Student: Which surface of bacterial thioredoxin does this minibinder cover?

The target: MLELTKDNFEKEVTKSEGLVVVDFWSESCDRCLEIMPDVKELAENYSDSAKFAKLDIKGNRRLAIGQKVLGLPSIVFYKDGEKVEHLSGEDLEIEDIENTLNEMI

The starting binder: QYHFDLENPEDREIFRQMVILYHELLADPKKSDKEKAEILMEVVLDFPNLFKYPSARRFVRDVIELYRRATQ

Predicted complex (target, then binder):
């Protein structure tokens, strides 16, 4: 999965064509860490259909707030640079992410 | 950690968004007060100089008070 920072976010997400799925996470978010292996597997399985990337909000909180991400986990879907869906919360499951992804491909 | 500068228009906009998200979070029926307080406290701690600005000081105090009430 591509690692995003404040330096490449615009190029890779908001000025990128197609479907981009961004995993907003942090090392202090236990649920984020718990689902990350499943998100990576999903990224591999859908690599022809979507670009998956991750953003560590530690050190990127301004960027996260600018994308309307406050709490974690947050999985945000962008289509042709526009935010089209935002999944969040400790009750977030990988099936929620995959179902949302399938609605957009 | 970032130094927040409310004389900078970009930082003022980020602060405005933070306040909007705070109110949306408070209204979320799926989250307990403890969850809300923990999320907001992490945000406040990422911007340690917010308290120095009179325009942001009330927001910081409101988050601290929520945290205190929710963790009693």
């Amino acid at each position: 999965m591509l690692e995003l920072t404040k330096d490449n976010f615009e190029k890779e997400v908001t000025k990128s064509e197609g479907l981009v799925v961004v995993d907003f996470w942090s090392e202090s978010c236990d649920r984020c860490l718990e689902i990350m292996p499943d998100v990576k597997e999903l990224a591999e399985n859908y690599s022809d259909s979507a670009k998956f990337a991750k953003l560590d909000i530690k050190g990127n909180r301004r960027l996260a707030i600018g994308q309307k991400v406050l709490g974690l986990p947050s999985i945000v879907f962008y289509k042709d640079g526009e935010k089209v869906e935002h999944l969040s919360g400790e009750d977030l499951e990988i099936e929620d992410i995959e179902n949302t992804l399938n609605e957009m491909i | 950690q970032y130094h927040f500068d409310l004389e900078n228009p970009e930082d003022r906009e980020i602060f405005r968004q933070m306040v909007i998200l705070y109110h949306e979070l408070l209204a979320d029926p799926k989250k307990s007060d403890k969850e809300k307080a923990e999320i907001l406290m992490e945000v406040v701690l990422d911007f340690p100089n917010l308290f120095k600005y009179p325009s942001a000081r009330r927001f910081v105090r409101d988050v601290i008070e929520l945290y205190r009430r929710a963790t009693q």

Tutor: It covers a helix bearing target R61, R62 and I65, the following loop through K68, L70 and G71, and the edge of a loop carrying E90. All structures and outcomes here come from computation, not from experiment.

Student: Would F4L/E35D be considered an affinity-maturing change?

Tutor: No, predicted affinity stays flat. Binder loop position 4 only grazes target R62 with either side chain. In the binder's second helix, the shorter D35 no longer sits near the like-charged target E90, but finds no steady partner. Binder I14 also loses its contact with target I65. The starting design remains the current lead.

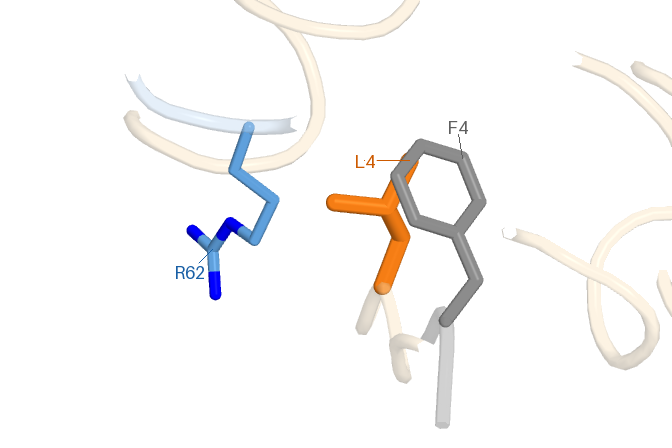
F4L beside target R62, with the old side chain gray, the new one orange and target residues blue. Only one of the repeated predictions is pictured each time, with dashes for its possible hydrogen bonds; some don't hold up in repeat predictions, and the text doesn't count them.

Student: How does E42V/F47W alter the way the binder recognises the target?

Tutor: Predicted recognition worsens. Binder E42, in the second helix, lay at the fringe of target S28 and R61, while loop residue F47 rested against target R61 and I65. The mutant has no reliable placement, so neither substitution can be singled out.

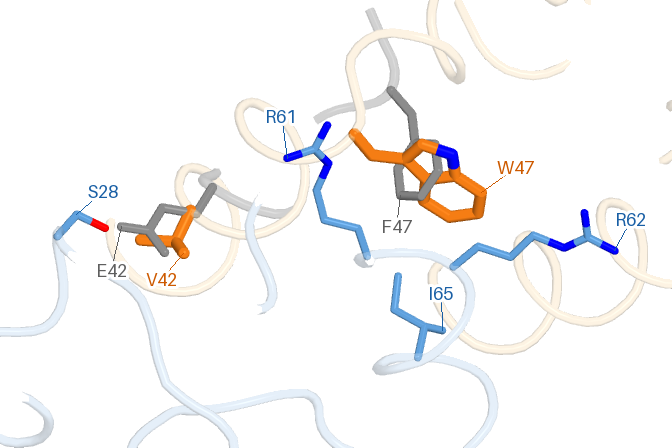
E42V/F47W with target S28, R61, R62 and I65.

Student: Does M18L do anything to binding at all?

Tutor: Yes, it is predicted to strengthen it. Both side chains lie against target I65 from the binder's first helix, and binder F4 now leans on target R62. Leucine is branched and less flexible than methionine, which may suit this hydrophobic spot. This mutant becomes the current lead.

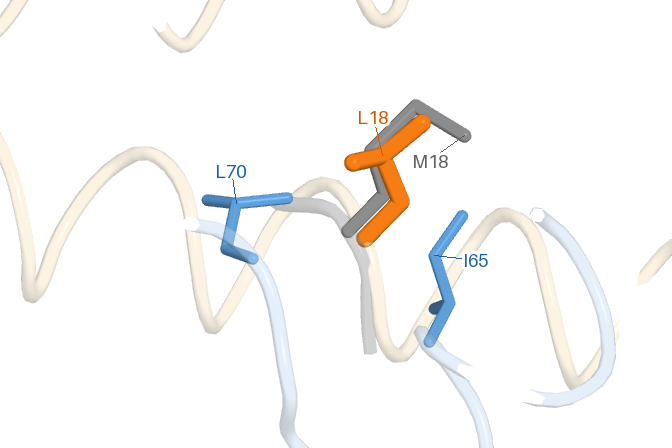
M18L with target I65 and L70.

Student: Is the D11W/D46W mutant worse at binding than the current lead?

Tutor: Yes, it is predicted to be worse. Binder D11 and D46, one in each helix, formed salt bridges with target R62 and R61 respectively. The binder now sits differently: W11 has no steady partner, and W46 lies on target R62, I65 and G66. Aromatic packing apparently fails to repay the lost charge pairs.

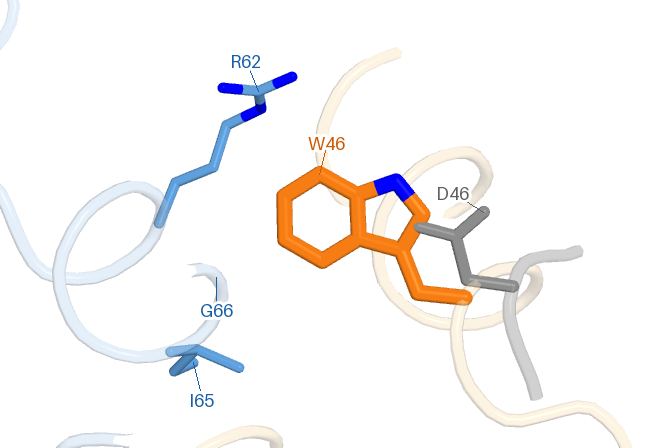
D46W with target R62, I65 and G66, the old binder superimposed on the new pose.

Student: How does H3K alter the interaction between binder and target?

Tutor: It leaves the modelled interaction about as strong. Binder H3, in the opening loop, only brushed target R62, and K3 makes no lasting contact. Binder Y2 trades packing against target G59 for packing and a hydrogen bond with R62, perhaps an even exchange. The current lead stays.

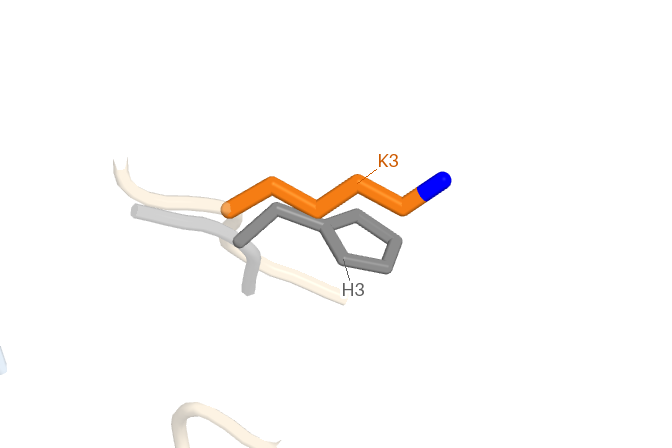
H3K, with no target residue near enough to draw.

Student: Would Q17H/E42Q count as affinity-maturing?

Tutor: No, it erodes predicted affinity. Position 17, in the binder's first helix, skims target I65 and G66 either way. Binder E42 forms a salt bridge with target R61 in the current lead, which neutral Q42 cannot keep, and binder F4 slips off target R62. The lost charge is a plausible cause, though it isn't isolated.

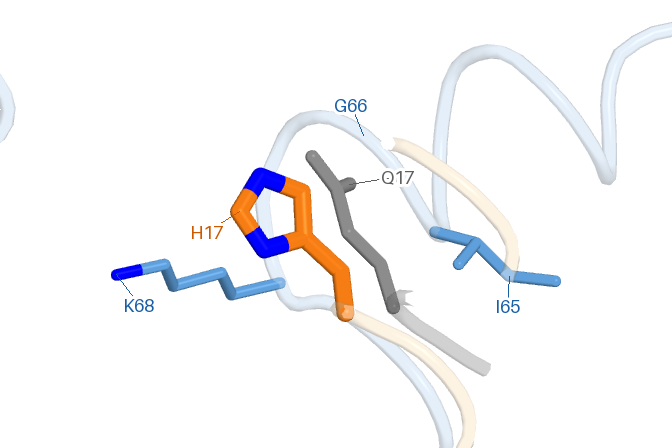
Q17H with target I65, G66 and K68.

Student: How does E35N affect recognition?

Tutor: Predicted recognition is essentially unchanged. Asparagine removes the binder's negative charge beside target E90, but hardly reaches that residue. Relieving the repulsion seems insufficient here, and the substitution is not kept.

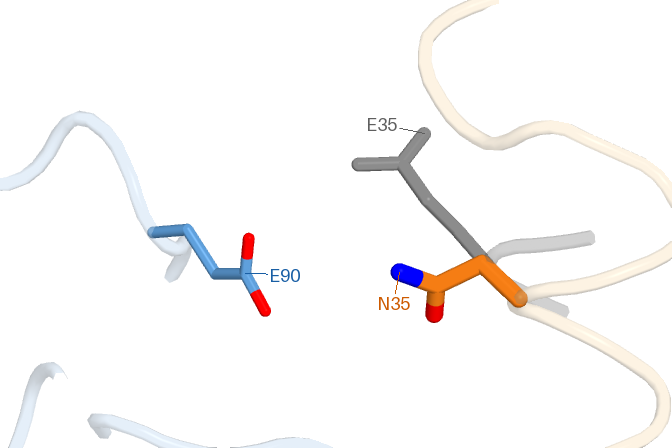
E35N beside target E90.

Student: Does L18F/L40V do anything to binding?

Tutor: Yes, it is predicted to weaken it greatly. Binder L18 rested on target I65, and L40, in the second helix, just reached target L70. No dependable pose emerges. The larger ring might crowd the interface, or valine, a poorer helix former, might unsettle the binder.

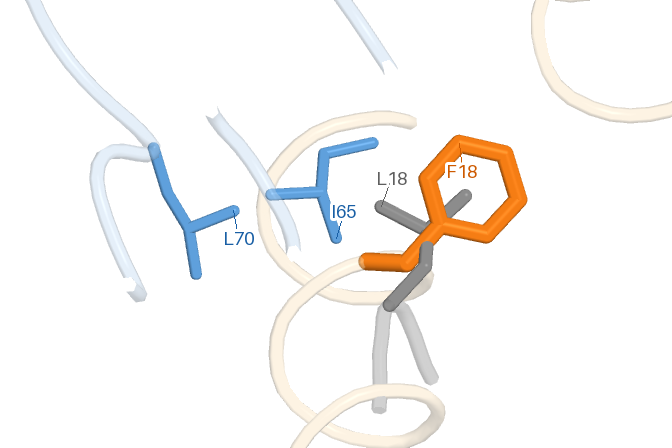
L18F with target I65 and L70.

Student: Is Y2T/H3E worse at binding than the current lead?

Tutor: No, it's predicted to be better. Binder Y2 lay against target G59 and hydrogen-bonded to its backbone; the smaller T2 rests on target R62 instead. Binder E3 hydrogen-bonds to R62 through its backbone, where H3 made only glancing contact. A small residue beside an acidic one may help this loop settle around the arginine. The pair joins the current lead.

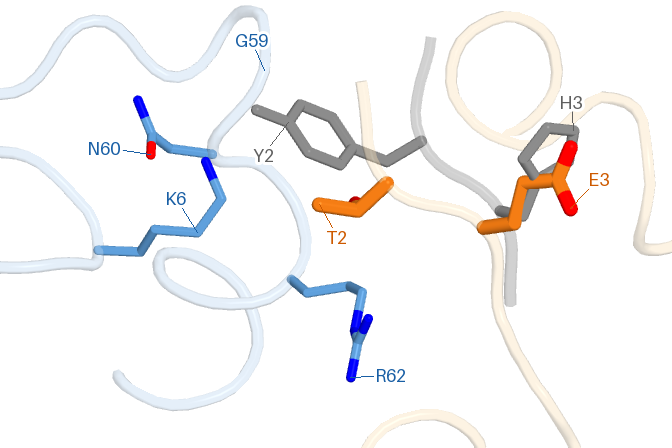
Y2T/H3E with target K6, G59, N60 and R62.

Student: How does K31S alter the interaction?

Tutor: The modelled interaction is diminished. Position 31, in the loop between the binder's helices, has no steady target contact as lysine or serine. Farther away, binder F47 loses touch with target I65. The local contacts don't explain the decline.

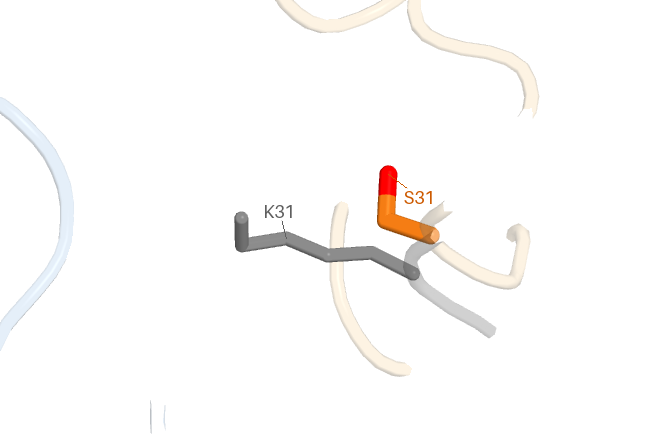
K31S, with no target residue within drawing range.

Student: Would K31S/E35N be an affinity-maturing change?

Tutor: Yes, predicted affinity rises greatly. Neither binder position had a steady contact in the current lead; now S31 brushes target G89 and E90, and N35 rests against E90. Binder S32 gains a backbone hydrogen bond to E90, while binder K30 and L18 meet target D91 and L70 respectively. That apparently outweighs binder F4 leaving target R62 and binder F47 leaving target I65.

Neither substitution helped alone, although E35N was tried on an earlier lead. Together they may let the loop approach this acidic edge, and both enter the current lead.

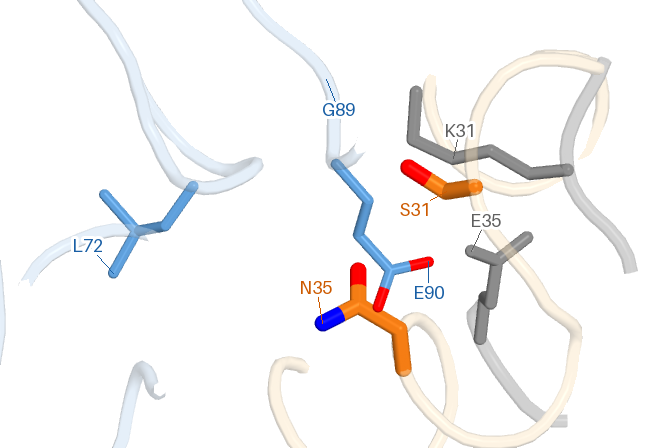
K31S/E35N with target L72, G89 and E90.

Student: How does F4M/F47W change recognition?

Tutor: Predicted recognition improves. Binder M4 is as marginal to target R62 as F4 was. Binder W47 keeps phenylalanine's contacts with target R61 and R62 and adds I65, as a broader ring might. Binder T2 gains a backbone hydrogen bond to R62, and binder L40 settles against target L70.

Tryptophan looks the likelier contributor, but it isn't isolated, and it fared poorly alongside E42V in the starting design. This mutant becomes the current lead.

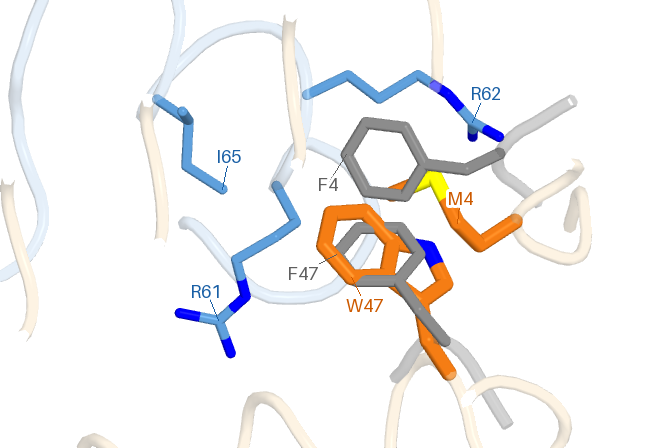
F4M/F47W with target R61, R62 and I65.

Student: Does T2Y do anything to binding?

Tutor: Yes, predicted binding is far weaker. Binder T2 held target R62 through its backbone, and with tyrosine no trustworthy pose is found. Earlier leads accommodated Y2, so perhaps its bulk conflicts only with the loop's present arrangement.

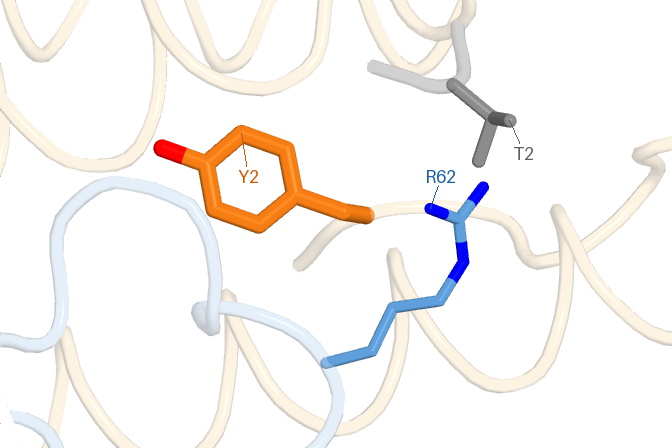
T2Y near target R62, the mutant superimposed on the earlier design's pose.

Student: Is S32K/W47E worse at binding than the current lead?

Tutor: Yes, far worse in the prediction. Binder S32 hydrogen-bonded to target E90 through both backbone and side chain, and W47 covered target R61, R62 and I65. The mutant cannot be placed reliably. Both new charges look complementary to their neighbours, but probably cannot replace a short hydrogen-bonding group and a broad ring.

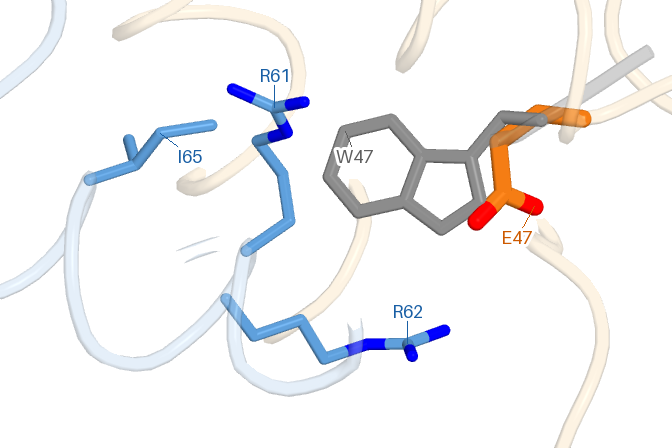
W47E with target R61, R62 and I65, the mutant overlaid on the earlier design's pose.

Student: How does N35E alter the interaction?

Tutor: The predicted interaction is diminished. Binder E35 still touches target E90, but brings a like charge with it. Binder K30 loses its backbone hydrogen bond with target D91, and binder L25 and I39 lose target G71 and L72 respectively. Repulsion probably matters more now that the binder's loop lies close.

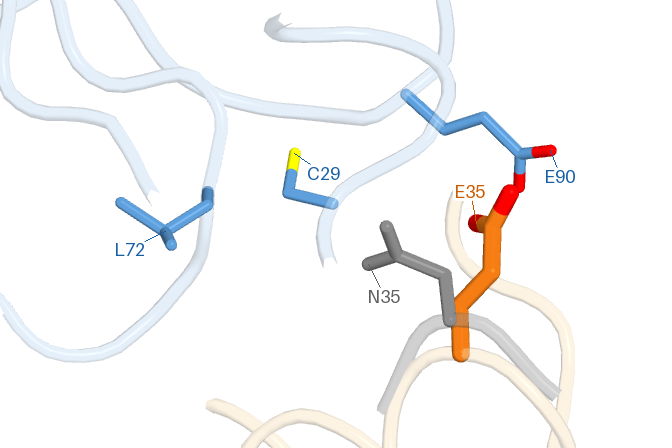
N35E with target C29, L72 and E90.

Student: Would L25I/D46Y mature affinity?

Tutor: No, predicted affinity falls sharply. Binder L25, in the first helix, lay across target L70 and G71, and D46 paired with target R61. No credible pose remains. Isoleucine branches closer to the backbone and tyrosine lacks the charge, so either could be responsible.

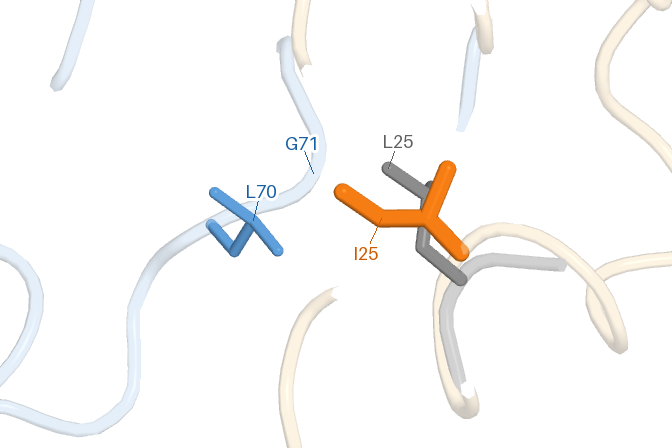
L25I with target L70 and G71, the mutant superimposed on the earlier design's pose.

Student: How does S32K/V43Q affect recognition?

Tutor: Predicted recognition worsens greatly. Binder S32 gripped target E90, and V43, in the second helix, sat against target R61. The mutant's placement is uncertain. Both mutants containing S32K fare badly, which casts suspicion on lysine, but a longer, polar Q43 could also disturb the packing.

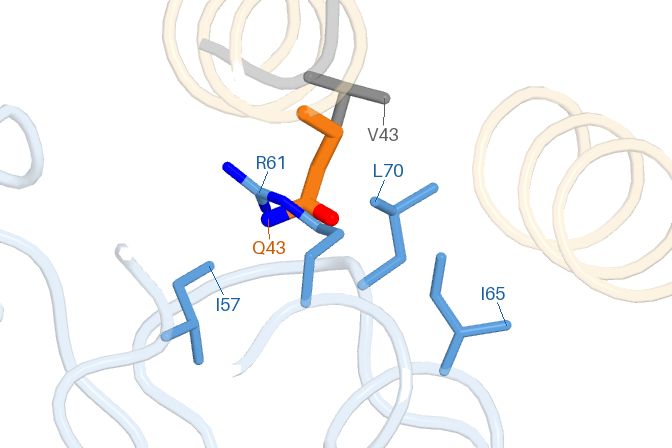
V43Q with target I57, R61, I65 and L70, the mutant overlaid on the earlier design's pose.

Student: Which design comes out best overall?

Tutor: The one carrying Y2T/H3E/F4M/M18L/K31S/E35N/F47W. Its interface is confidently modelled, and it is predicted to bind far better than the start.

Its sequence: QTEMDLENPEDREIFRQLVILYHELLADPKSSDKNKAEILMEVVLDWPNLFKYPSARRFVRDVIELYRRATQ

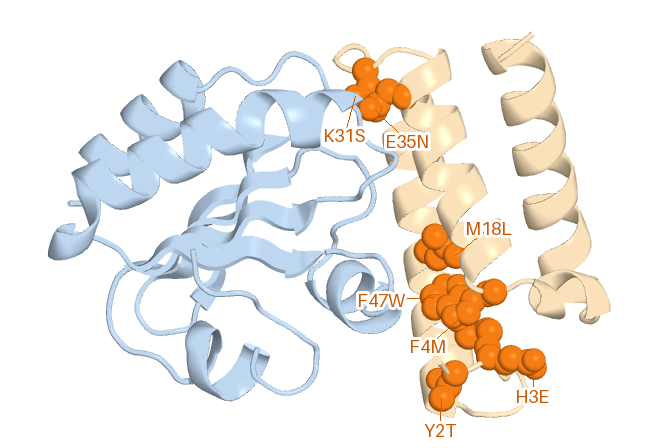
The final complex, with the target pale blue, the binder pale orange and side chains differing from the start as orange spheres.

Student: So what does this target want from a binder?

Tutor: The predictions favor a hydrophobic centre with polar contacts on either side. Binder I14, L18, L21, L25, I39 and L40 cover target I65 and the L70 to L72 stretch, with leucine preferred to methionine at 18.

On the basic side, they favor acids: binder D11 for target R62, and binder E42 and D46 for target R61. Binder V43 and W47 supply packing there, while a small T2 and its neighbour E3 offer backbone hydrogen bonds to R62.

On the acidic side, they favor binder S31 together with neutral N35, with K30 and S32 hydrogen-bonding around target E90 and D91.

In this final setting, they argue against tyrosine at binder position 2 and glutamate at 35. Removing the salt-bridging acids, enlarging L18, lengthening S32 or trading W47 for a charge also looks risky, although those substitutions appear only in pairs.